Scientist: A phenylalanine in a loop near the end of Listeria Lin1280 lies beside a run of acidic residues. That protein is our target, and the binder is a 64-residue minibinder.

Target: MVADREIEKVEESNEELVYDITAFLPGKHEEKVKLERAVSNRFKDKNGNVIKFVFENVTSERLEELRKDCTKRIPKGRGRQPEEKFDSDKFQALLALESTVYPKFSSKELLNAYKSPSALEVAKKVLSVPGDYMNWISAASEANGFDDEIDDEAESIELAKN

Starting binder: SRELSEAEKREAFEDFLREFERLFNRWLEENGGPTEANMAEVRRKFRFFLKFFLYGLRPIDDSQ

In silico complex, binder last:
């Protein structure tokens, strides 16, 4: 009698172990990774609160385009294969720039105020303090999934169980 | 797909290290030098910069 009930309960639990793909449907998950970070205490709103930058990931396709744009072909003369040069500093800055939703470094107001021809130059002028620039690159990296914390945390938990 | 040669990767890595060193030396100069706390922060930032760099070295798909 009791044993029959336990057997039925176990069978019911096993039948409830069904992998559901609903979480992967459009509208059932976050469409983009959003991240807010105070890049520096130097930037405050009209109420004196430190402003948080807003970041979003780029698409994998856009990331690939940026990599291509930052890899130059350098001619080596007739009959020789061109050398390829990867400009990692440009890649980092362009990815961070495109990942920055707020502030909009391409705004006409900022371009005029900094007398700059491009959003990239505006960003470098606004973030000319080395710590601010490094924090900006780091936040953009995190927004695009280059942060180790998720994998390191999970691995650390497994190691602690041993 | 195409991939940078080993020599091209080495050159890119040397450029990356040179620029990172330039940035962190300026930061250290402005933040009280290479204290234990400051060097820990530099190492933490280096990991993020390195991940960006290594992603940039992956093979490039030239297909349309």
């Amino acid at each position: 009698m009791v044993a029959d009930r336990e057997i039925e309960k176990v069978e019911e639990s096993n039948e409830e172990l069904v992998y559901d793909i609903t979480a992967f449907l459009p509208g059932k998950h976050e469409e983009k990774v959003k991240l807010e970070r105070a890049v520096s205490n130097r930037f405050k709103d009209k109420n004196g609160n430190v402003i948080k930058f807003v970041f979003e990931n780029v698409t994998s396709e856009r990331l690939e385009e940026l990599r291509k744009d930052c890899t130059k072909r350098i001619p080596k003369g007739r009959g020789r294969q061109p050398e390829e040069k990867f400009d990692s500093d440009k890649f980092q800055a362009l990815l961070a720039l495109e990942s920055t939703v707020y502030p909009k470094f391409s705004s006409k107001e900022l371009l005029n105020a900094y007398k700059s021809p491009s959003a990239l130059e505006v960003a470098k002028k606004v973030l000319s303090v080395p710590g601010d620039y490094m924090n900006w690159i780091s936040a953009a990296s995190e927004a695009n999934g280059f942060d180790d914390e998720i994998d390191d945390e999970a691995e650390s938990i497994e190691l602690a169980k041993n | 797909s195409r991939e940078l040669s080993e020599a091209e990767k080495r050159e890119a890595f040397e450029d990356f290290l040179r620029e990172f060193e330039r940035l962190f030396n300026r930061w250290l100069e402005e933040n009280g030098g290479p204290t234990e706390a400051n060097m820990a922060e530099v190492r933490r930032k280096f990991r993020f910069f390195l991940k960006f760099f290594l992603y940039g070295l992956r093979p490039i798909d030239d297909s349309q």

Colleague: The structures are computed, so every effect on binding is a prediction, not a measurement. Each trial is compared with the parent sequence, the best design so far. Mutations are in the binder, and the partners they touch are the target's.

Scientist: What does Asp62 to Trp do, in the tail loop?

Colleague: Asp62 only grazes Lys68 and Arg73. Predicted binding is greatly improved, and the mutation is kept. Trp62 lies against Lys68, Thr71, Arg73 and Glu84 and hydrogen-bonds to Glu84, probably covering surface that aspartate cannot reach.

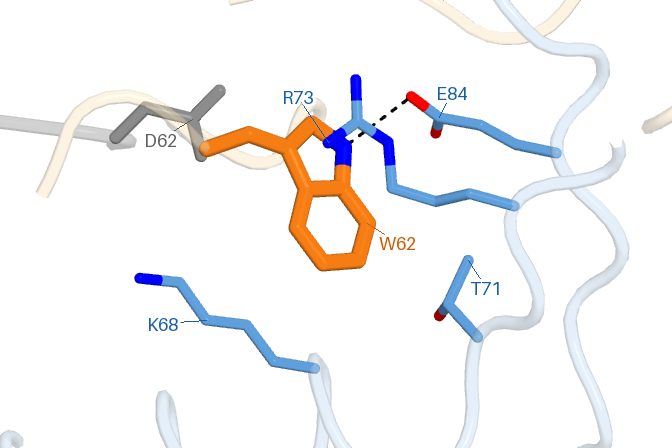
Asp62 to Trp, with the old side chain gray, the new one orange, and target Lys68, Thr71, Arg73 and Glu84 blue. Dashes in these pictures mark polar contacts in a single prediction; the description keeps to bonds found in a majority of the models.

Scientist: And Phe49 to Tyr with Tyr55 to Ile, in helix 2?

Colleague: Phe49 touches Gln92, Met134 and Ile137. Tyr55 sits among Leu63, Arg67, Phe91 and Phe146 and hydrogen-bonds to Glu64. The variant is much less likely to bind, by the model, and is dropped. It has no reliable pose, so contacts cannot explain why.

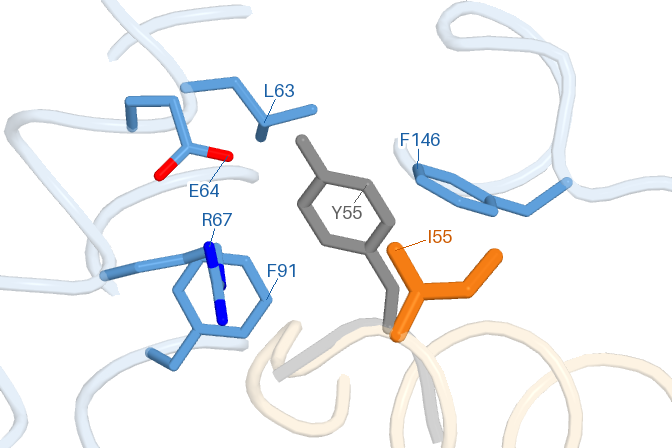
Tyr55 to Ile, overlaid on the parent's pose, near target Leu63, Glu64, Phe91 and Phe146.

Scientist: What about Glu8 to Ser with Phe48 to Ile?

Colleague: Glu8, in helix 1, meets Glu83 and Glu84. Phe48, in helix 2, touches Ser141, Glu142 and Phe146 through Asp148. The modelled interface improves greatly, and both join the parent sequence. Ser8 hydrogen-bonds to Glu83 and Glu84's backbone, Ile48 retains the acidic neighbours, and binder Arg44 gains a salt bridge to Glu142. Less repulsion or a better fit could be responsible.

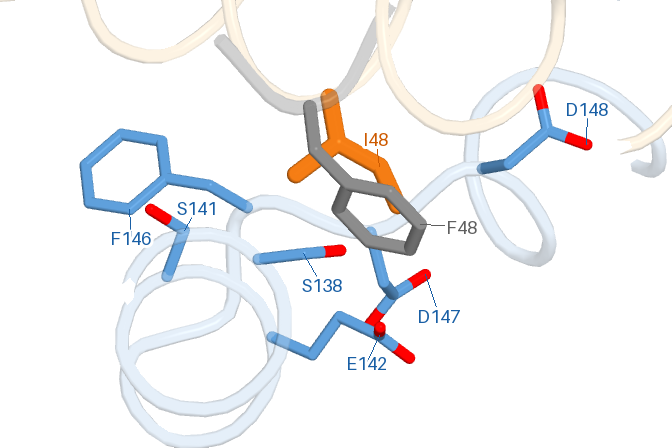
Phe48 to Ile beside target Glu142, Phe146, Asp147 and Asp148.

Scientist: Glu19 to Ala with Phe52 to Trp?

Colleague: Glu19, in helix 1, lies against the like-charged Asp89. Phe52, in helix 2, contacts Phe91, Gln92, Leu95 and Phe146. Predicted binding is reduced, so neither stays. Trp52 reaches Ser88 and Ser141 but leaves Leu95, while binder Phe49 loses Gln92 and Met134. The larger ring may displace its neighbour.

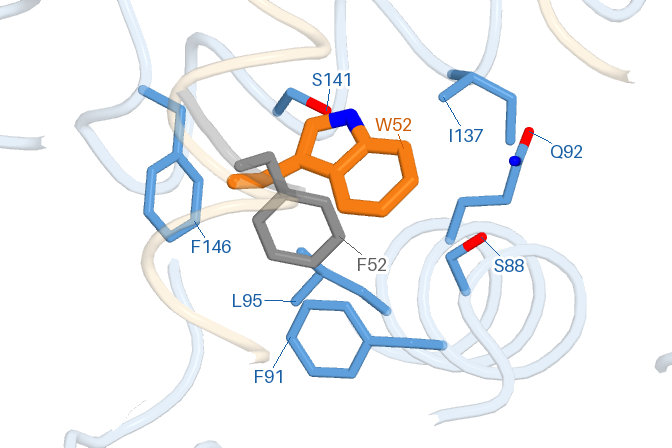
Phe52 to Trp among target Ser88, Phe91, Leu95 and Ser141.

Scientist: How about Phe52 to Leu with Gly56 to Ala?

Colleague: Phe52 occupies that same pocket, and Gly56, a turn along, hydrogen-bonds through its backbone to Arg67. Predicted binding is essentially unchanged, and the parent sequence stands. Leu52 keeps the hydrophobic partners and Ala56 adds Phe86 and Phe91, perhaps offset by the tail's lost contacts with Arg67.

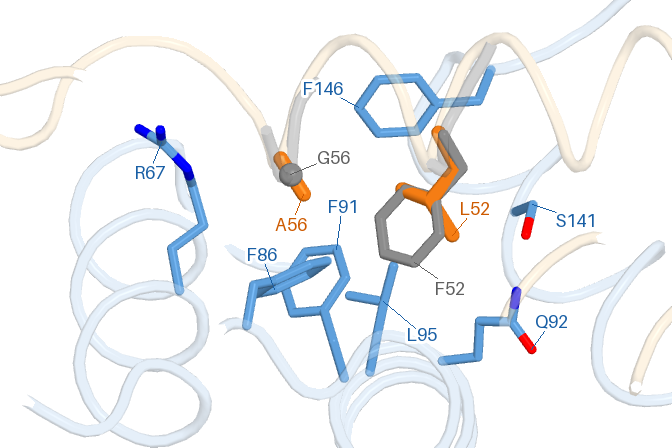
Phe52 to Leu and Gly56 to Ala, with target Arg67, Phe86, Phe91 and Leu95.

Scientist: Glu19 to Arg with Ile48 to Thr?

Colleague: Glu19 faces Asp89, and Ile48 touches Glu142, Asp147 and Asp148. The modelled interface deteriorates sharply, and both are dropped. Arg19 forms a salt bridge with Asp89, but Thr48 touches only Phe146. Lost packing may outweigh the new charge pair.

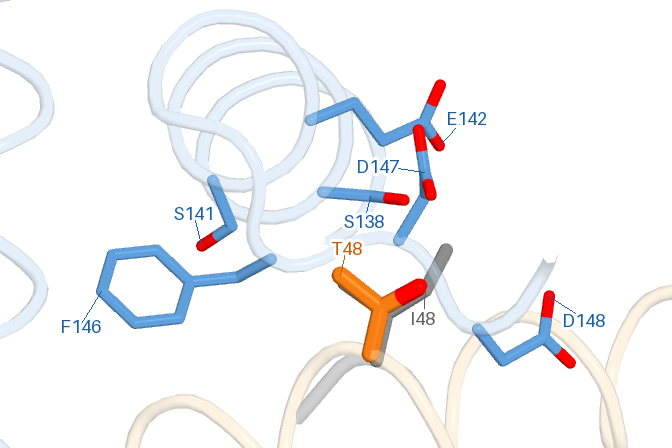
Ile48 to Thr near target Glu142, Phe146 and Asp147.

Scientist: What happens with Lys51 to Arg, in helix 2?

Colleague: Lys51 rests on Phe146 and hydrogen-bonds to Asp147's backbone. The variant is about as likely to bind, by the model, so lysine stays. Arg51 trades the Phe146 contact for a salt bridge with Asp147, apparently an even exchange.

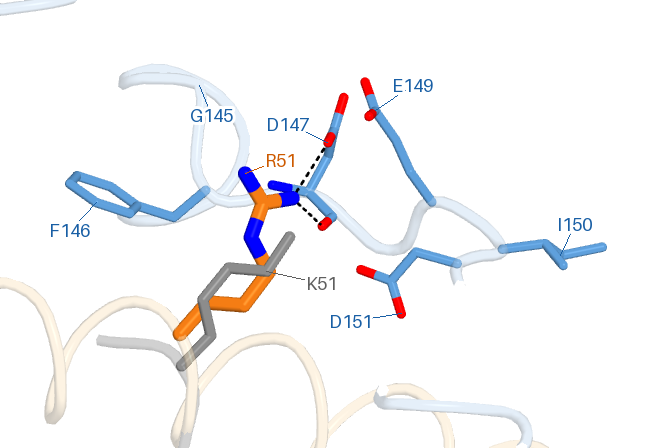
Lys51 to Arg beside target Phe146 and Asp147.

Scientist: Tyr55 to Arg with Asp61 to Ser?

Colleague: Tyr55 spans Leu63, Arg67, Phe91 and Phe146, and the backbone of Asp61, in the tail, bonds to Lys68. The pair is predicted to weaken binding severely and is discarded. No dependable pose emerges. Losing the ring from a hydrophobic pocket is a plausible cause, though neither Tyr55 trial isolates it.

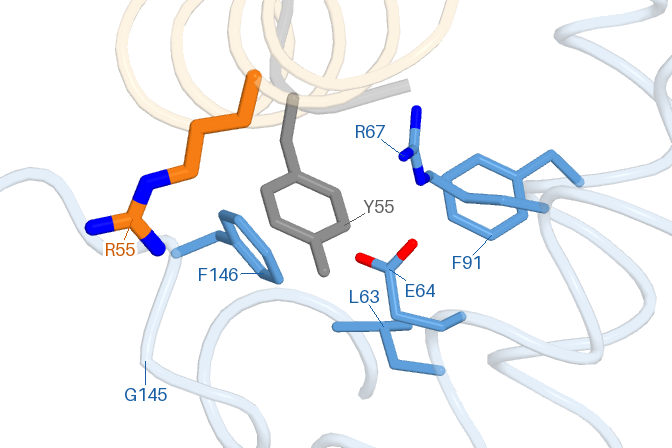
Tyr55 to Arg, overlaid on the parent's pose, near target Leu63, Arg67, Phe91 and Phe146.

Scientist: And Lys45 to Phe, in helix 2?

Colleague: Lys45 lies along Met134 and hydrogen-bonds to Asn135. Predicted binding is greatly reduced. Phe45 touches Met134 and Ser138 but cannot make that hydrogen bond, which probably matters.

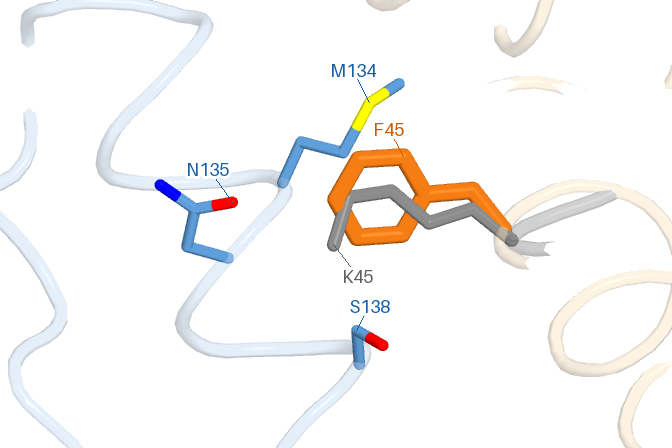
Lys45 to Phe with target Met134, Asn135 and Ser138.

Scientist: Lys45 to Arg instead?

Colleague: Against the same lysine, with its Met134 and Asn135 contacts, the modelled interface deteriorates, though less steeply. Arg45 keeps the Asn135 bond but shifts from Met134 to Ser138, suggesting that both of lysine's contacts count. Lysine stays.

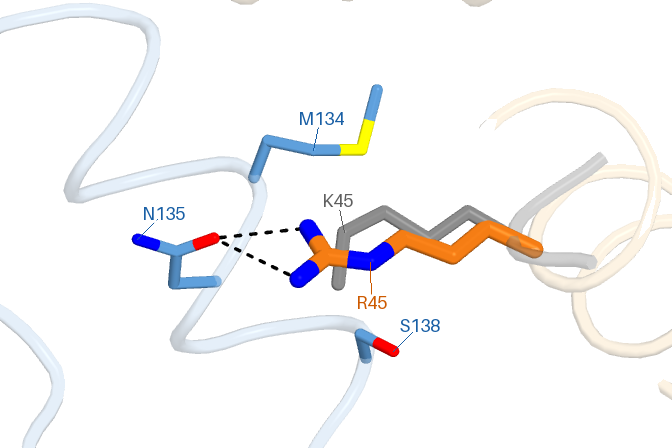
Lys45 to Arg with target Met134, Asn135 and Ser138.

Scientist: What of Phe24 to Lys with Pro59 to Phe?

Colleague: Phe24, in helix 1, touches Met134, and Pro59's backbone, in the tail, bonds to Arg67. Binding is far less likely, by the model, so neither is kept. Both replacements only brush those partners, and binder Ile60 loses Lys68 and Thr71. Proline may shape the tail, and lysine may suit Met134 less than a ring does here.

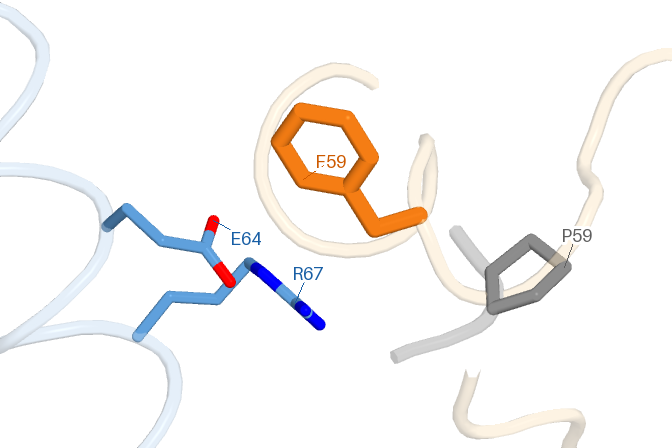
Pro59 to Phe near target Glu64 and Arg67.

Scientist: Leu23 to Phe with Phe53 to Val?

Colleague: Leu23, in helix 1, meets Pro130, Tyr133 and Met134. Phe53, in helix 2, covers Phe86 and Ser88. Predicted binding is sharply reduced, and both are dropped. Phe23 loses Tyr133 and Val53 scarcely reaches its partners, so either size change could be at fault.

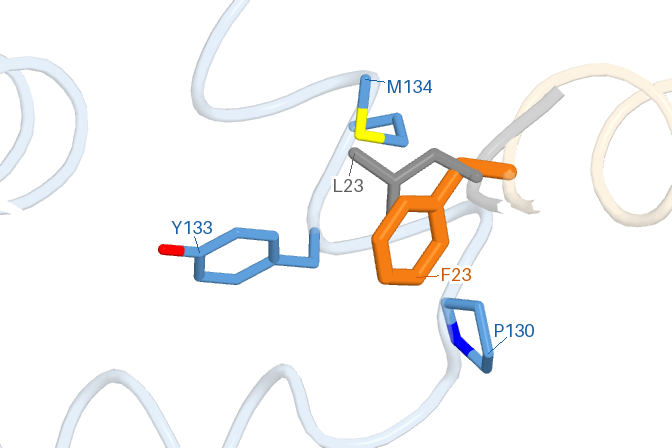
Leu23 to Phe against target Pro130, Tyr133 and Met134.

Scientist: Phe49 to Arg with Trp62 to Ser?

Colleague: Phe49 contacts Gln92, Met134, Ile137 and Ser138, while Trp62 covers the patch around Arg73. The modelled interface deteriorates badly, and the parent sequence stands. Arg49 hydrogen-bonds to Gln92 and keeps Ile137 but loses Met134, and Ser62 has no lasting contact. Burying a charge may contribute.

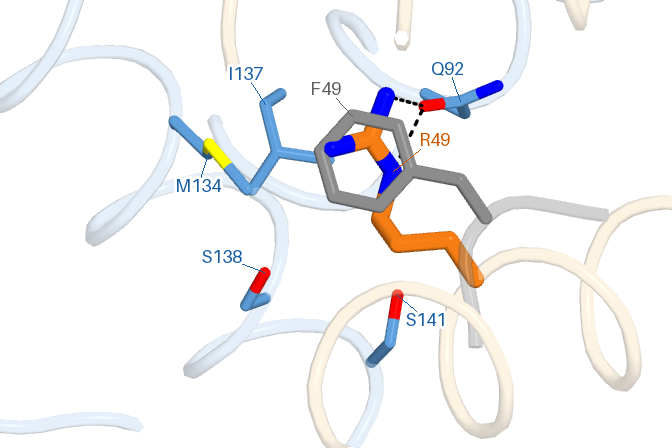
Phe49 to Arg among target Gln92, Met134 and Ile137.

Scientist: How does Lys45 to Asn fare?

Colleague: Lys45 still links Met134 and Asn135. The mutation is predicted to weaken binding greatly and is dropped. Asn45 bonds only to Ser138, and binder Phe20 and Leu23 lose Met134. Asparagine seems too short for lysine's job.

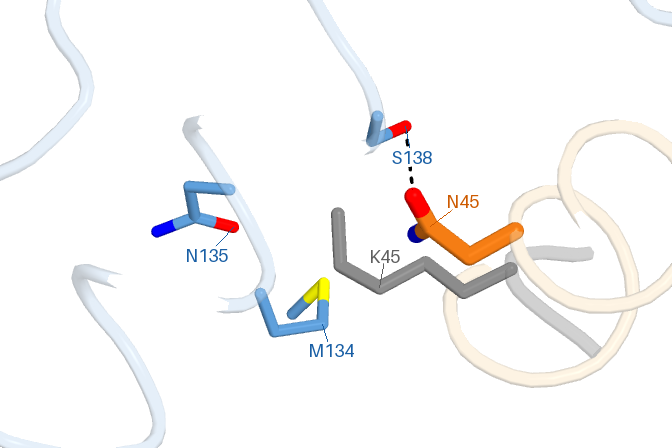
Lys45 to Asn with target Met134, Asn135 and Ser138.

Scientist: And Ile48 to Leu?

Colleague: Ile48 sits against Glu142, Asp147 and Asp148. Predicted binding is greatly reduced, so isoleucine stays. Without a trustworthy pose, contacts offer no explanation, but since the residues are isomers, shape probably matters.

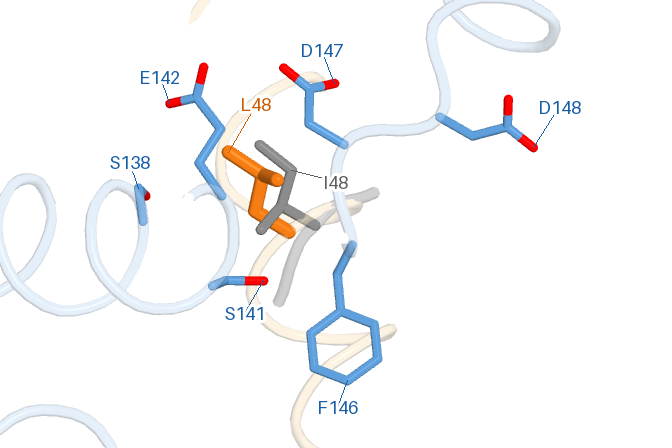
Ile48 to Leu near target Glu142, Asp147 and Asp148.

Scientist: What about Phe52 to Leu with Trp62 to Asp?

Colleague: Phe52 touches Phe91, Gln92, Leu95 and Phe146, and Trp62 touches Lys68, Thr71, Arg73 and Glu84. Predicted binding is improved, and both are kept. Leu52 retains the same partners, binder Ile48 gains Phe146, and Asp62 makes no stable contact. The contacts don't readily explain this, given tryptophan's earlier benefit. Its value may depend on the rest of the sequence.

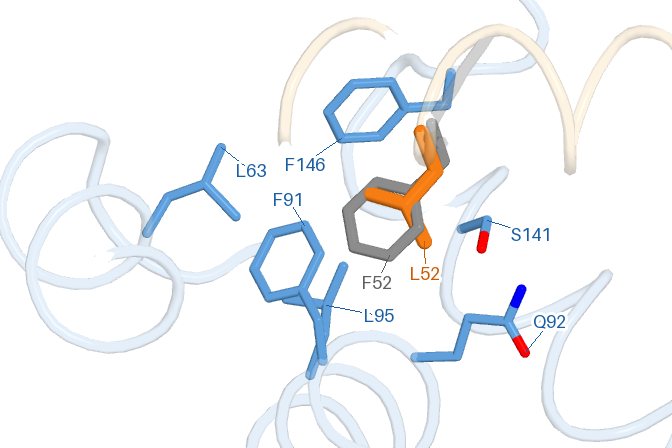
Phe52 to Leu among target Phe91, Gln92, Leu95 and Phe146.

Scientist: Which design ranks highest overall?

Colleague: That one, with predicted binding far above the start's. It differs from the start by Glu8 to Ser, Phe48 to Ile and Phe52 to Leu.

Final binder: SRELSEASKREAFEDFLREFERLFNRWLEENGGPTEANMAEVRRKFRIFLKLFLYGLRPIDDSQ

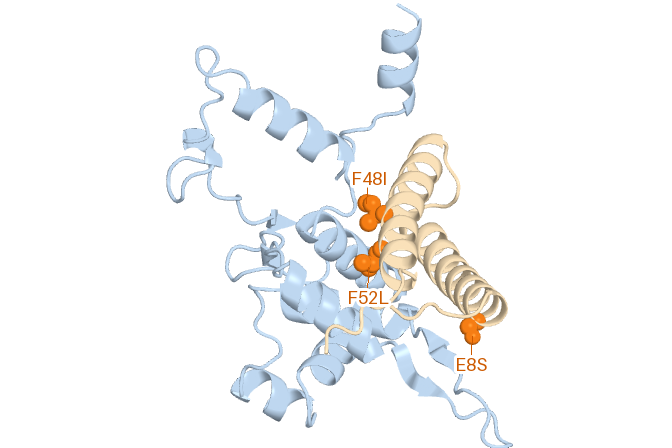
The final complex, with the target pale blue, the binder pale orange, and side chains that differ from the start as orange spheres.

Scientist: So what does this target want from a binder?

Colleague: The predictions favor a hydrophobic face on helix 2: Phe49 against Met134 and Ile137, Leu52 or phenylalanine against Phe91 and Leu95, Phe53 against Phe86, and Tyr55 beside Phe146, bonding to Glu64. Binder Leu23 and Phe24 help cover Met134, and the backbone around Pro59 holds Arg67. That evidence comes from paired mutations.

Single mutations give clearer support to isoleucine at 48 and to lysine at 45, which reaches both Met134 and Asn135. Position 51 accepts lysine or arginine, a small neutral residue at 8 appears to suit the target's glutamates, and tryptophan at 62 helps in one setting but is dispensable. The predictions disfavor replacing Lys45, putting leucine at 48, and variants that add charge or markedly change side-chain size within the hydrophobic face.